Interviewer: The target is a NIPSNAP domain-containing protein from Pseudonocardiaceae, possibly just one domain: MEFRCIKVRLHPGRRARAVEWMRSFGERYSEAVEAMNNNGLRHEVVFLGSDADGDYLLMMQASDDFAATTRAFLNSTLPIDREALAVLDDIGERGQELPVLVQLHANE

The starting binder is a nanobody, numbered sequentially along its chain: QVQLQESGGGLVQAGGSLRLSCTASGRTSYLRVRGWFRQAPGKDREFVAAIDLRGGSTDNAGSVKGRFTISRDNAKNTVYLQMNSLKPEDTAVYYCAADIYAGTRSPSYYAYWGQGTQVTVSS

Structure prediction before any mutation:
């Protein structure tokens, strides 16, 4: 299981669109899970942040093979994936991976 | 579906120069980064250089800093690796790689790979 964090700096005025998009996964939960199973993404948690330069998302992801996950996502025909690709392109800069400094796993 | 094709490899004397090219085709609009990796026989793939296709910022491995320059031509979907002052230890297969996110030097995170081009530097 590998982890990564993708920072997506939002374009000015796109905060509301990004929040709306993220909340839509609650209404479409089974579709979102189907998409994750299709590409091998095991976990995703998305945070909204702000600083002096504006708003951003932090997408924390887990997969056994991120290269394969990315290829499956880009080639997906599932409506939820096609929408996600379009929204990501609209709301912000293409994401930047932040380095992982440490991974710790507690027993039990 | 993204295909990457390297070209420009070959045999060169130590101190010489080569320019590698990597052209992307297919669904390339979502690619953010293009990188070069190399692999000598019996060794792991090693990061050489990468360029962020949006802003043009570059990242170079310390072993090639000052000698190799990565650049891009977004209109041609092509990146270049200008390799100067080549040394025998630069001998390797050079691979182009691409991904939708920038900022990583790890080959395991790059989604797409070319077939590689051989660079051989003779003493």

Where do they meet?

Designer: CDR3 lies across the target's strands at Arg4, Ile6, Met59, Gly95 and Glu97, and against helix residues Phe66, Thr70, Arg71 and Leu74. CDR1 reaches target Leu74, Leu85 and Arg94. All structures and binding changes here are computed predictions, not measurements. Each step is compared with the reference, the best design so far.

Interviewer: What does R54H do in CDR2, where arginine only grazes target Glu93?

Designer: Predicted affinity is essentially unchanged, so the reference stays. Histidine also just brushes Glu93, probably too loosely for charge to matter.

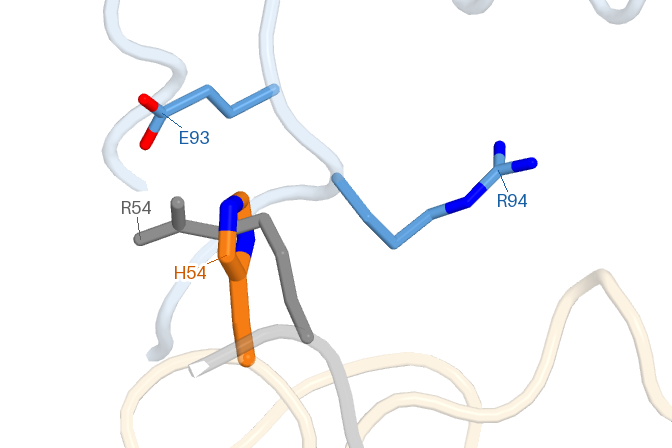
R54H near target Glu93 and Arg94, with the old side chain gray, the new one orange and target residues blue. In every panel, a dashed line is a polar contact in that particular model; the text counts only contacts that most of the models share.

Interviewer: And S106R, at a CDR3 serine with no steady target contact?

Designer: It comes out ahead in the prediction and becomes the reference. Arginine forms a salt bridge with target Glu2, which binder Tyr109 now touches too. Pairing opposite charges plausibly explains the gain.

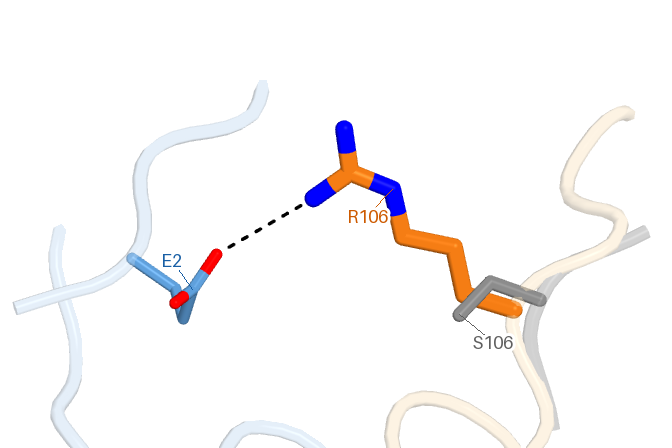
S106R with target Glu2.

Interviewer: Leu31 in CDR1 also lacks a steady contact. What about L31K?

Designer: It is predicted to be severely damaging and is dropped. No reliable pose emerges, so contacts cannot explain it. Leucine may support the loop's shape.

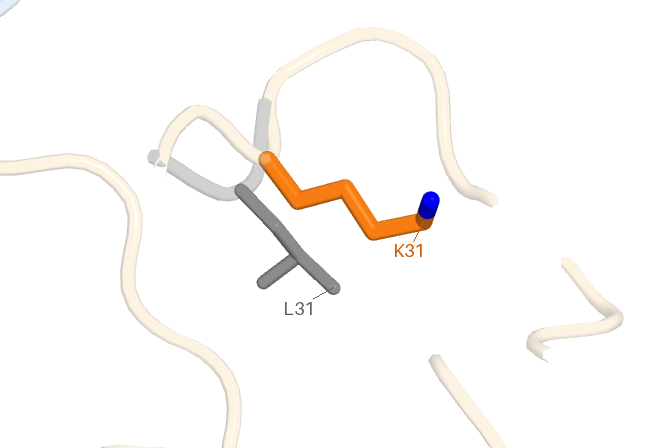
L31K, with no target residue close enough to draw.

Interviewer: R106T replaces the arginine paired with target Glu2. What follows?

Designer: Predicted affinity rises, making this the reference. Threonine hydrogen-bonds to target Glu97, and the pose shifts. Binder Tyr30 moves from target Leu74 to Ala86, Leu31 takes over Leu74, and Arg32 leaves target Arg94 for the backbone of Asp89. Serine has a hydroxyl too, so threonine's branched shape may be what positions the bond.

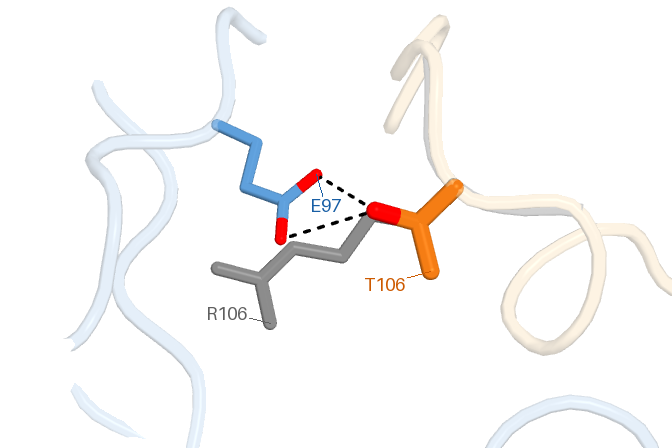
R106T with target Glu97, the old binder laid onto the new pose.

Interviewer: In CDR3, Ala111 rests on target Thr70, and its backbone hydrogen-bonds to Arg71. How does A111Y fare?

Designer: It falls far behind in the prediction, leaving the reference as it is. There is no dependable pose, but a ring probably cannot fit so close to the helix.

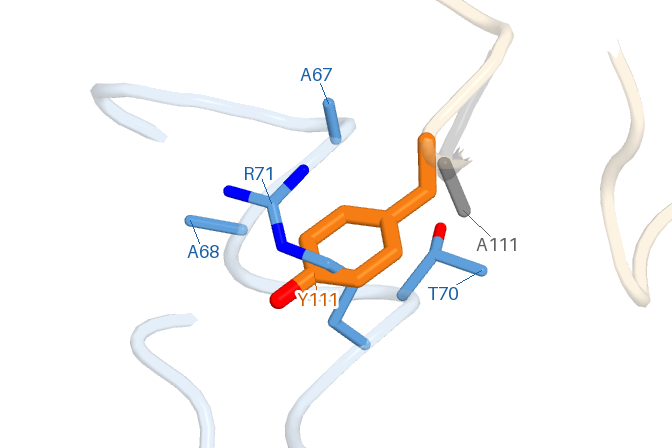
A111Y laid onto the earlier pose, with target Ala67, Ala68, Thr70 and Arg71.

Interviewer: Its neighbour Tyr112 leans on target Arg71. What does Y112F do?

Designer: The variant is predicted to bind more weakly and is set aside. Phenylalanine keeps Arg71 and adds Leu74, while binder Leu31 loses Leu74 and Tyr30 loses target Ala86 and Asp89. The missing hydroxyl has no evident bonding partner, so the cost may lie in that CDR1 rearrangement.

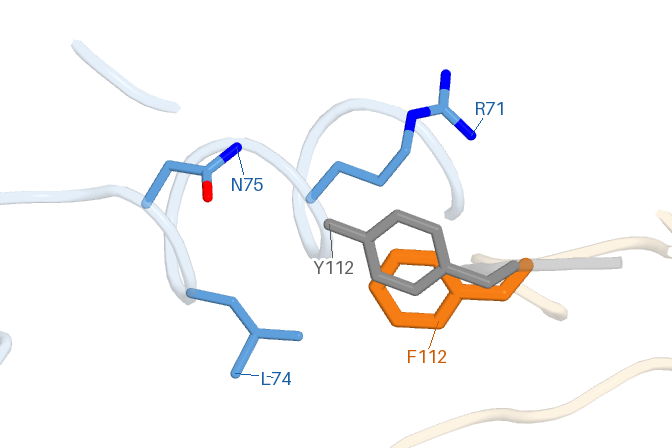
Y112F with target Arg71, Leu74 and Asn75.

Interviewer: And V33Q, where the CDR1 valine touches target Arg94?

Designer: Predicted affinity falls sharply, so valine stays. Glutamine finds no lasting contact, and the pose shifts, returning binder Tyr30 to target Leu74 and Arg32 to Arg94. A compact nonpolar residue may help hold CDR1 in place.

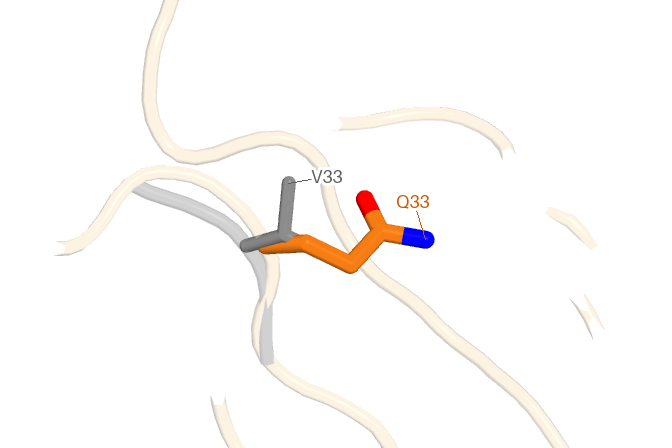
V33Q, the old binder laid onto the new pose, with no target residue close enough to draw.

Interviewer: Back at the tyrosine against target Arg71, what about Y112K?

Designer: The prediction puts it far behind, and it is discarded. No trustworthy pose appears. Lysine removes the ring and brings positive charge near Arg71, which could explain a larger loss than with phenylalanine.

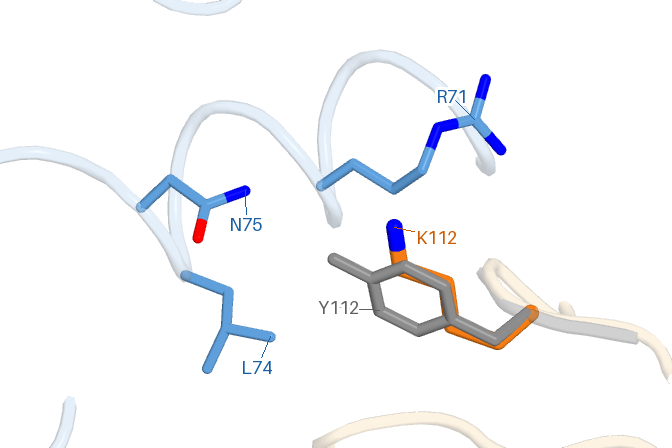
Y112K laid onto the earlier pose, with target Arg71, Leu74 and Asn75.

Interviewer: Tyr30 in CDR1 covers target Leu85, Ala86 and Asp89. What happens with Y30I?

Designer: Predicted affinity falls, and tyrosine is retained. In a shifted pose, isoleucine touches target Leu74 and its backbone bonds to Arg94. Binder Arg32 loses its backbone partners, Asp89 and Gly92, and sits near the like-charged Arg94. The broad ring seems better at anchoring CDR1 on this helix.

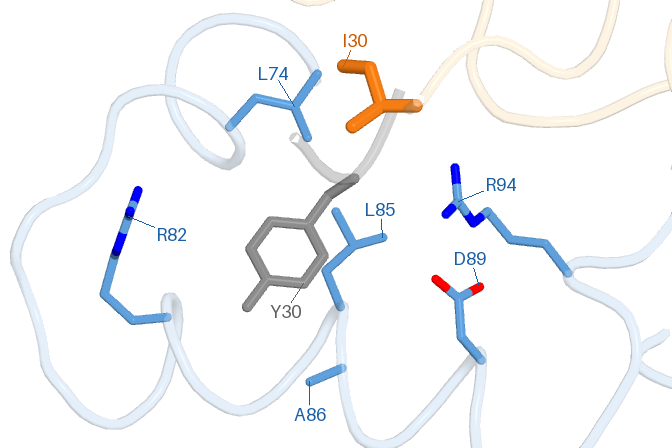
Y30I with target Leu74, Arg82, Leu85, Ala86, Asp89 and Arg94.

Interviewer: How about T104N, at a CDR3 threonine lying against target Glu97?

Designer: It is predicted to bind much more weakly and is not kept. Asparagine retains the contact and even adds a hydrogen bond to Glu97. However, binder Ile100 loses target Phe73, Tyr30 loses Ala86, and Arg32 loses Gly92. Those distant losses may outweigh the bond, though they hardly explain so large a drop.

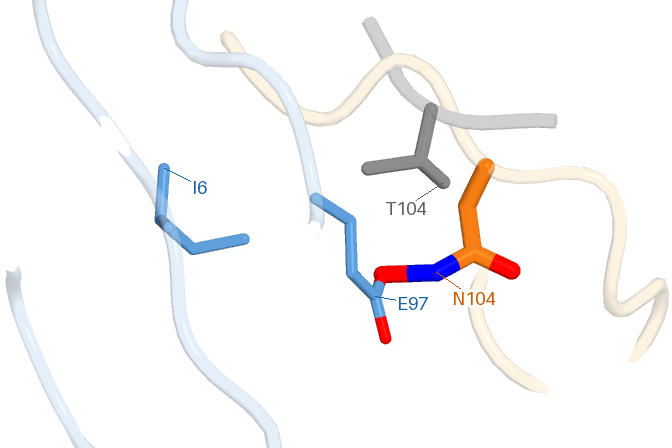
T104N with target Ile6 and Glu97.

Interviewer: Ala102 in CDR3 touches target Ile6. What comes of A102G?

Designer: It is predicted to be tolerated, with no real change, so the reference stands. Glycine only skims target Gly95, and binder Tyr101 loses Val8. Alanine's methyl apparently contributes little.

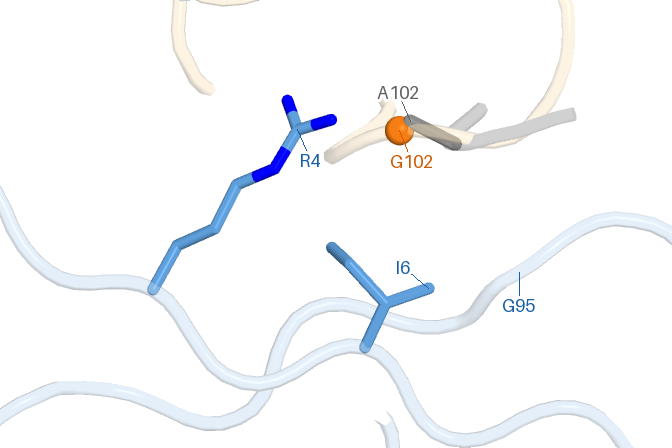
A102G with target Arg4, Ile6 and Gly95.

Interviewer: Tyr109 in CDR3 contacts target Arg4, Phe66 and Glu97, hydrogen-bonding to that glutamate. And Y109S?

Designer: Predicted affinity drops steeply, and tyrosine remains. Serine still bonds to Glu97, but the ring's packing disappears, as do the bonds from binder Thr106 to Glu97 and Tyr101 to Gln61. A hydroxyl alone seems insufficient here.

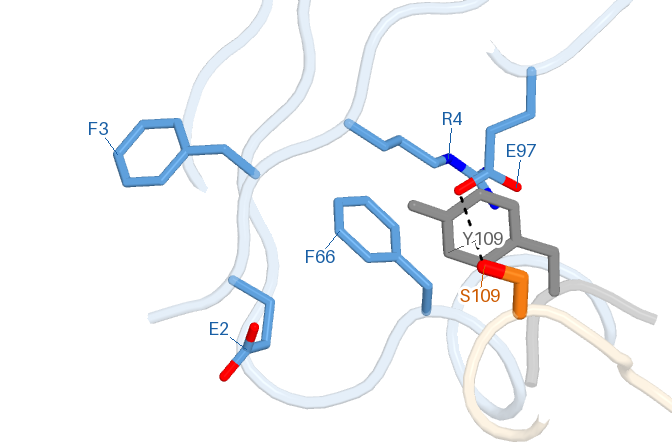
Y109S with target Glu2, Phe3, Arg4, Phe66 and Glu97.

Interviewer: Tyr101 in CDR3 sits against target Ile6, Val8 and Leu88, bonding to Gln61 and, backbone to backbone, Gly95. What does Y101N do?

Designer: It comes out far behind in the prediction and is dropped. Asparagine touches only Ile6 and Gly95, and the pose shifts, rearranging CDR1. It is probably too short and polar to fill this greasy patch and reach Gln61.

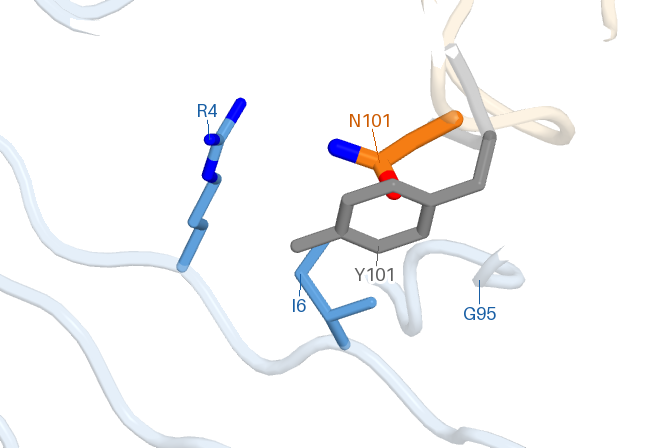
Y101N with target Arg4, Ile6 and Gly95, the old binder laid onto the new pose.

Interviewer: And T58S in CDR2, where threonine scarcely meets target Arg94?

Designer: It is predicted to be damaging, so the reference holds. Serine makes no stable contact, binder Tyr30 slips from target Ala86 and Asp89, and Leu31 leaves Leu74. Why losing a methyl does this is unclear.

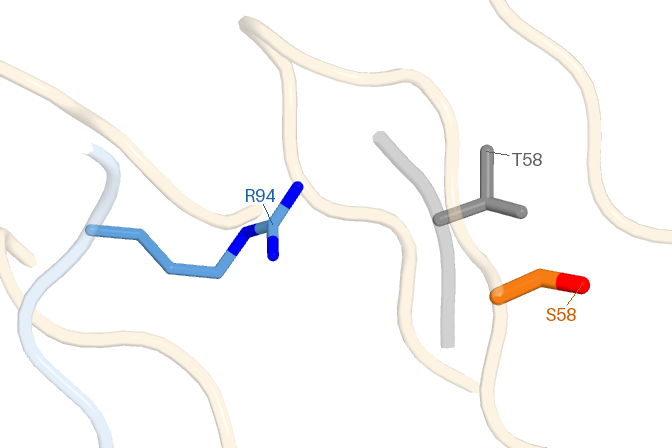
T58S with target Arg94.

Interviewer: Returning to the alanine on target Ile6, what about A102W?

Designer: It is predicted to bind more tightly and becomes the reference. Tryptophan spreads over target Val8 and Gly92 through Gly95, hydrogen-bonding to the backbone of Glu93 and Arg94. Binder Arg32 gains a bond to Glu93's backbone and Arg54 reaches Asp89, although Val33 and Asp52 leave Arg94. The large ring likely fills space that alanine and glycine both leave empty.

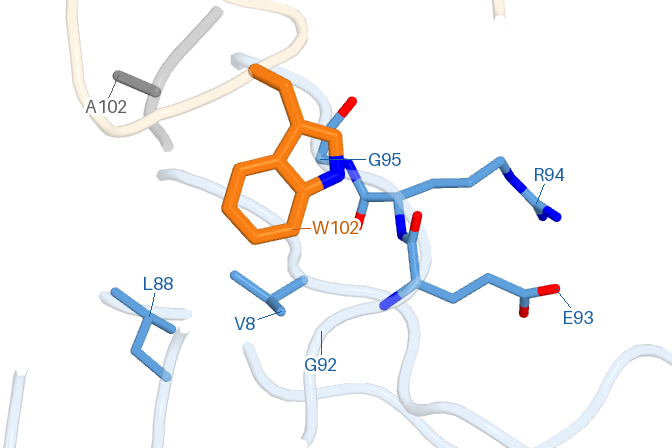
A102W with target Val8, Leu88, Gly92, Glu93, Arg94 and Gly95, the old binder laid onto the new pose.

Interviewer: Next door, Gly103 lightly brushes target Gly95, Gln96 and Glu97. How does G103R fare?

Designer: It comes out behind in the prediction and is not adopted. Arginine stays just as marginal, forming no salt bridge with Glu97. Binder Tyr101 loses target Arg4 and Ile6, suggesting that the loop benefits from glycine's flexibility.

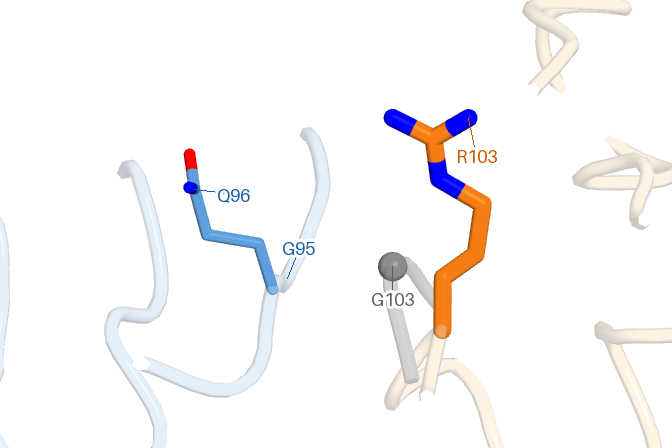
G103R with target Gly95 and Gln96.

Interviewer: Which design is best overall?

Designer: The one carrying A102W and, by way of arginine, S106T. It has a confidently modelled interface and is predicted to bind far more tightly than the start: QVQLQESGGGLVQAGGSLRLSCTASGRTSYLRVRGWFRQAPGKDREFVAAIDLRGGSTDNAGSVKGRFTISRDNAKNTVYLQMNSLKPEDTAVYYCAADIYWGTRTPSYYAYWGQGTQVTVSS

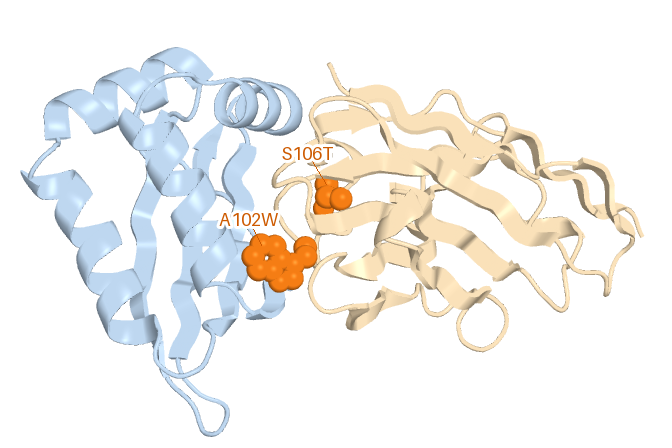
The whole final complex, target pale blue and binder pale orange, with side chains that differ from the start as orange spheres.

Interviewer: What does this target want from a binder?

Designer: The predictions favor aromatic rings on its strands: Tyr101 over target Ile6, Met59 and nearby Leu88, bonding to Gln61; Trp102 along Gly92 to Gly95; and Tyr109 against Arg4, Glu97 and helical Phe66. Target Glu97 suits a short hydrogen-bonding partner, Thr106.

On the helices, they favor Tyr30 over target Leu85 and Ala86, nonpolar Leu31 and Ile100 on Leu74, small Ala111 beside Thr70, and Tyr112 on Arg71. Binder Arg32 and Arg54 end up in salt bridges with target Asp89, though histidine is tolerated at 54 before that contact forms.

They argue against shrinking those tyrosines, adding bulk at binder position 111, or placing positive charge at 31, 103 or 112. Even Val33, Thr58 and Thr104 look best left alone, since changing them disturbs modelled contacts elsewhere.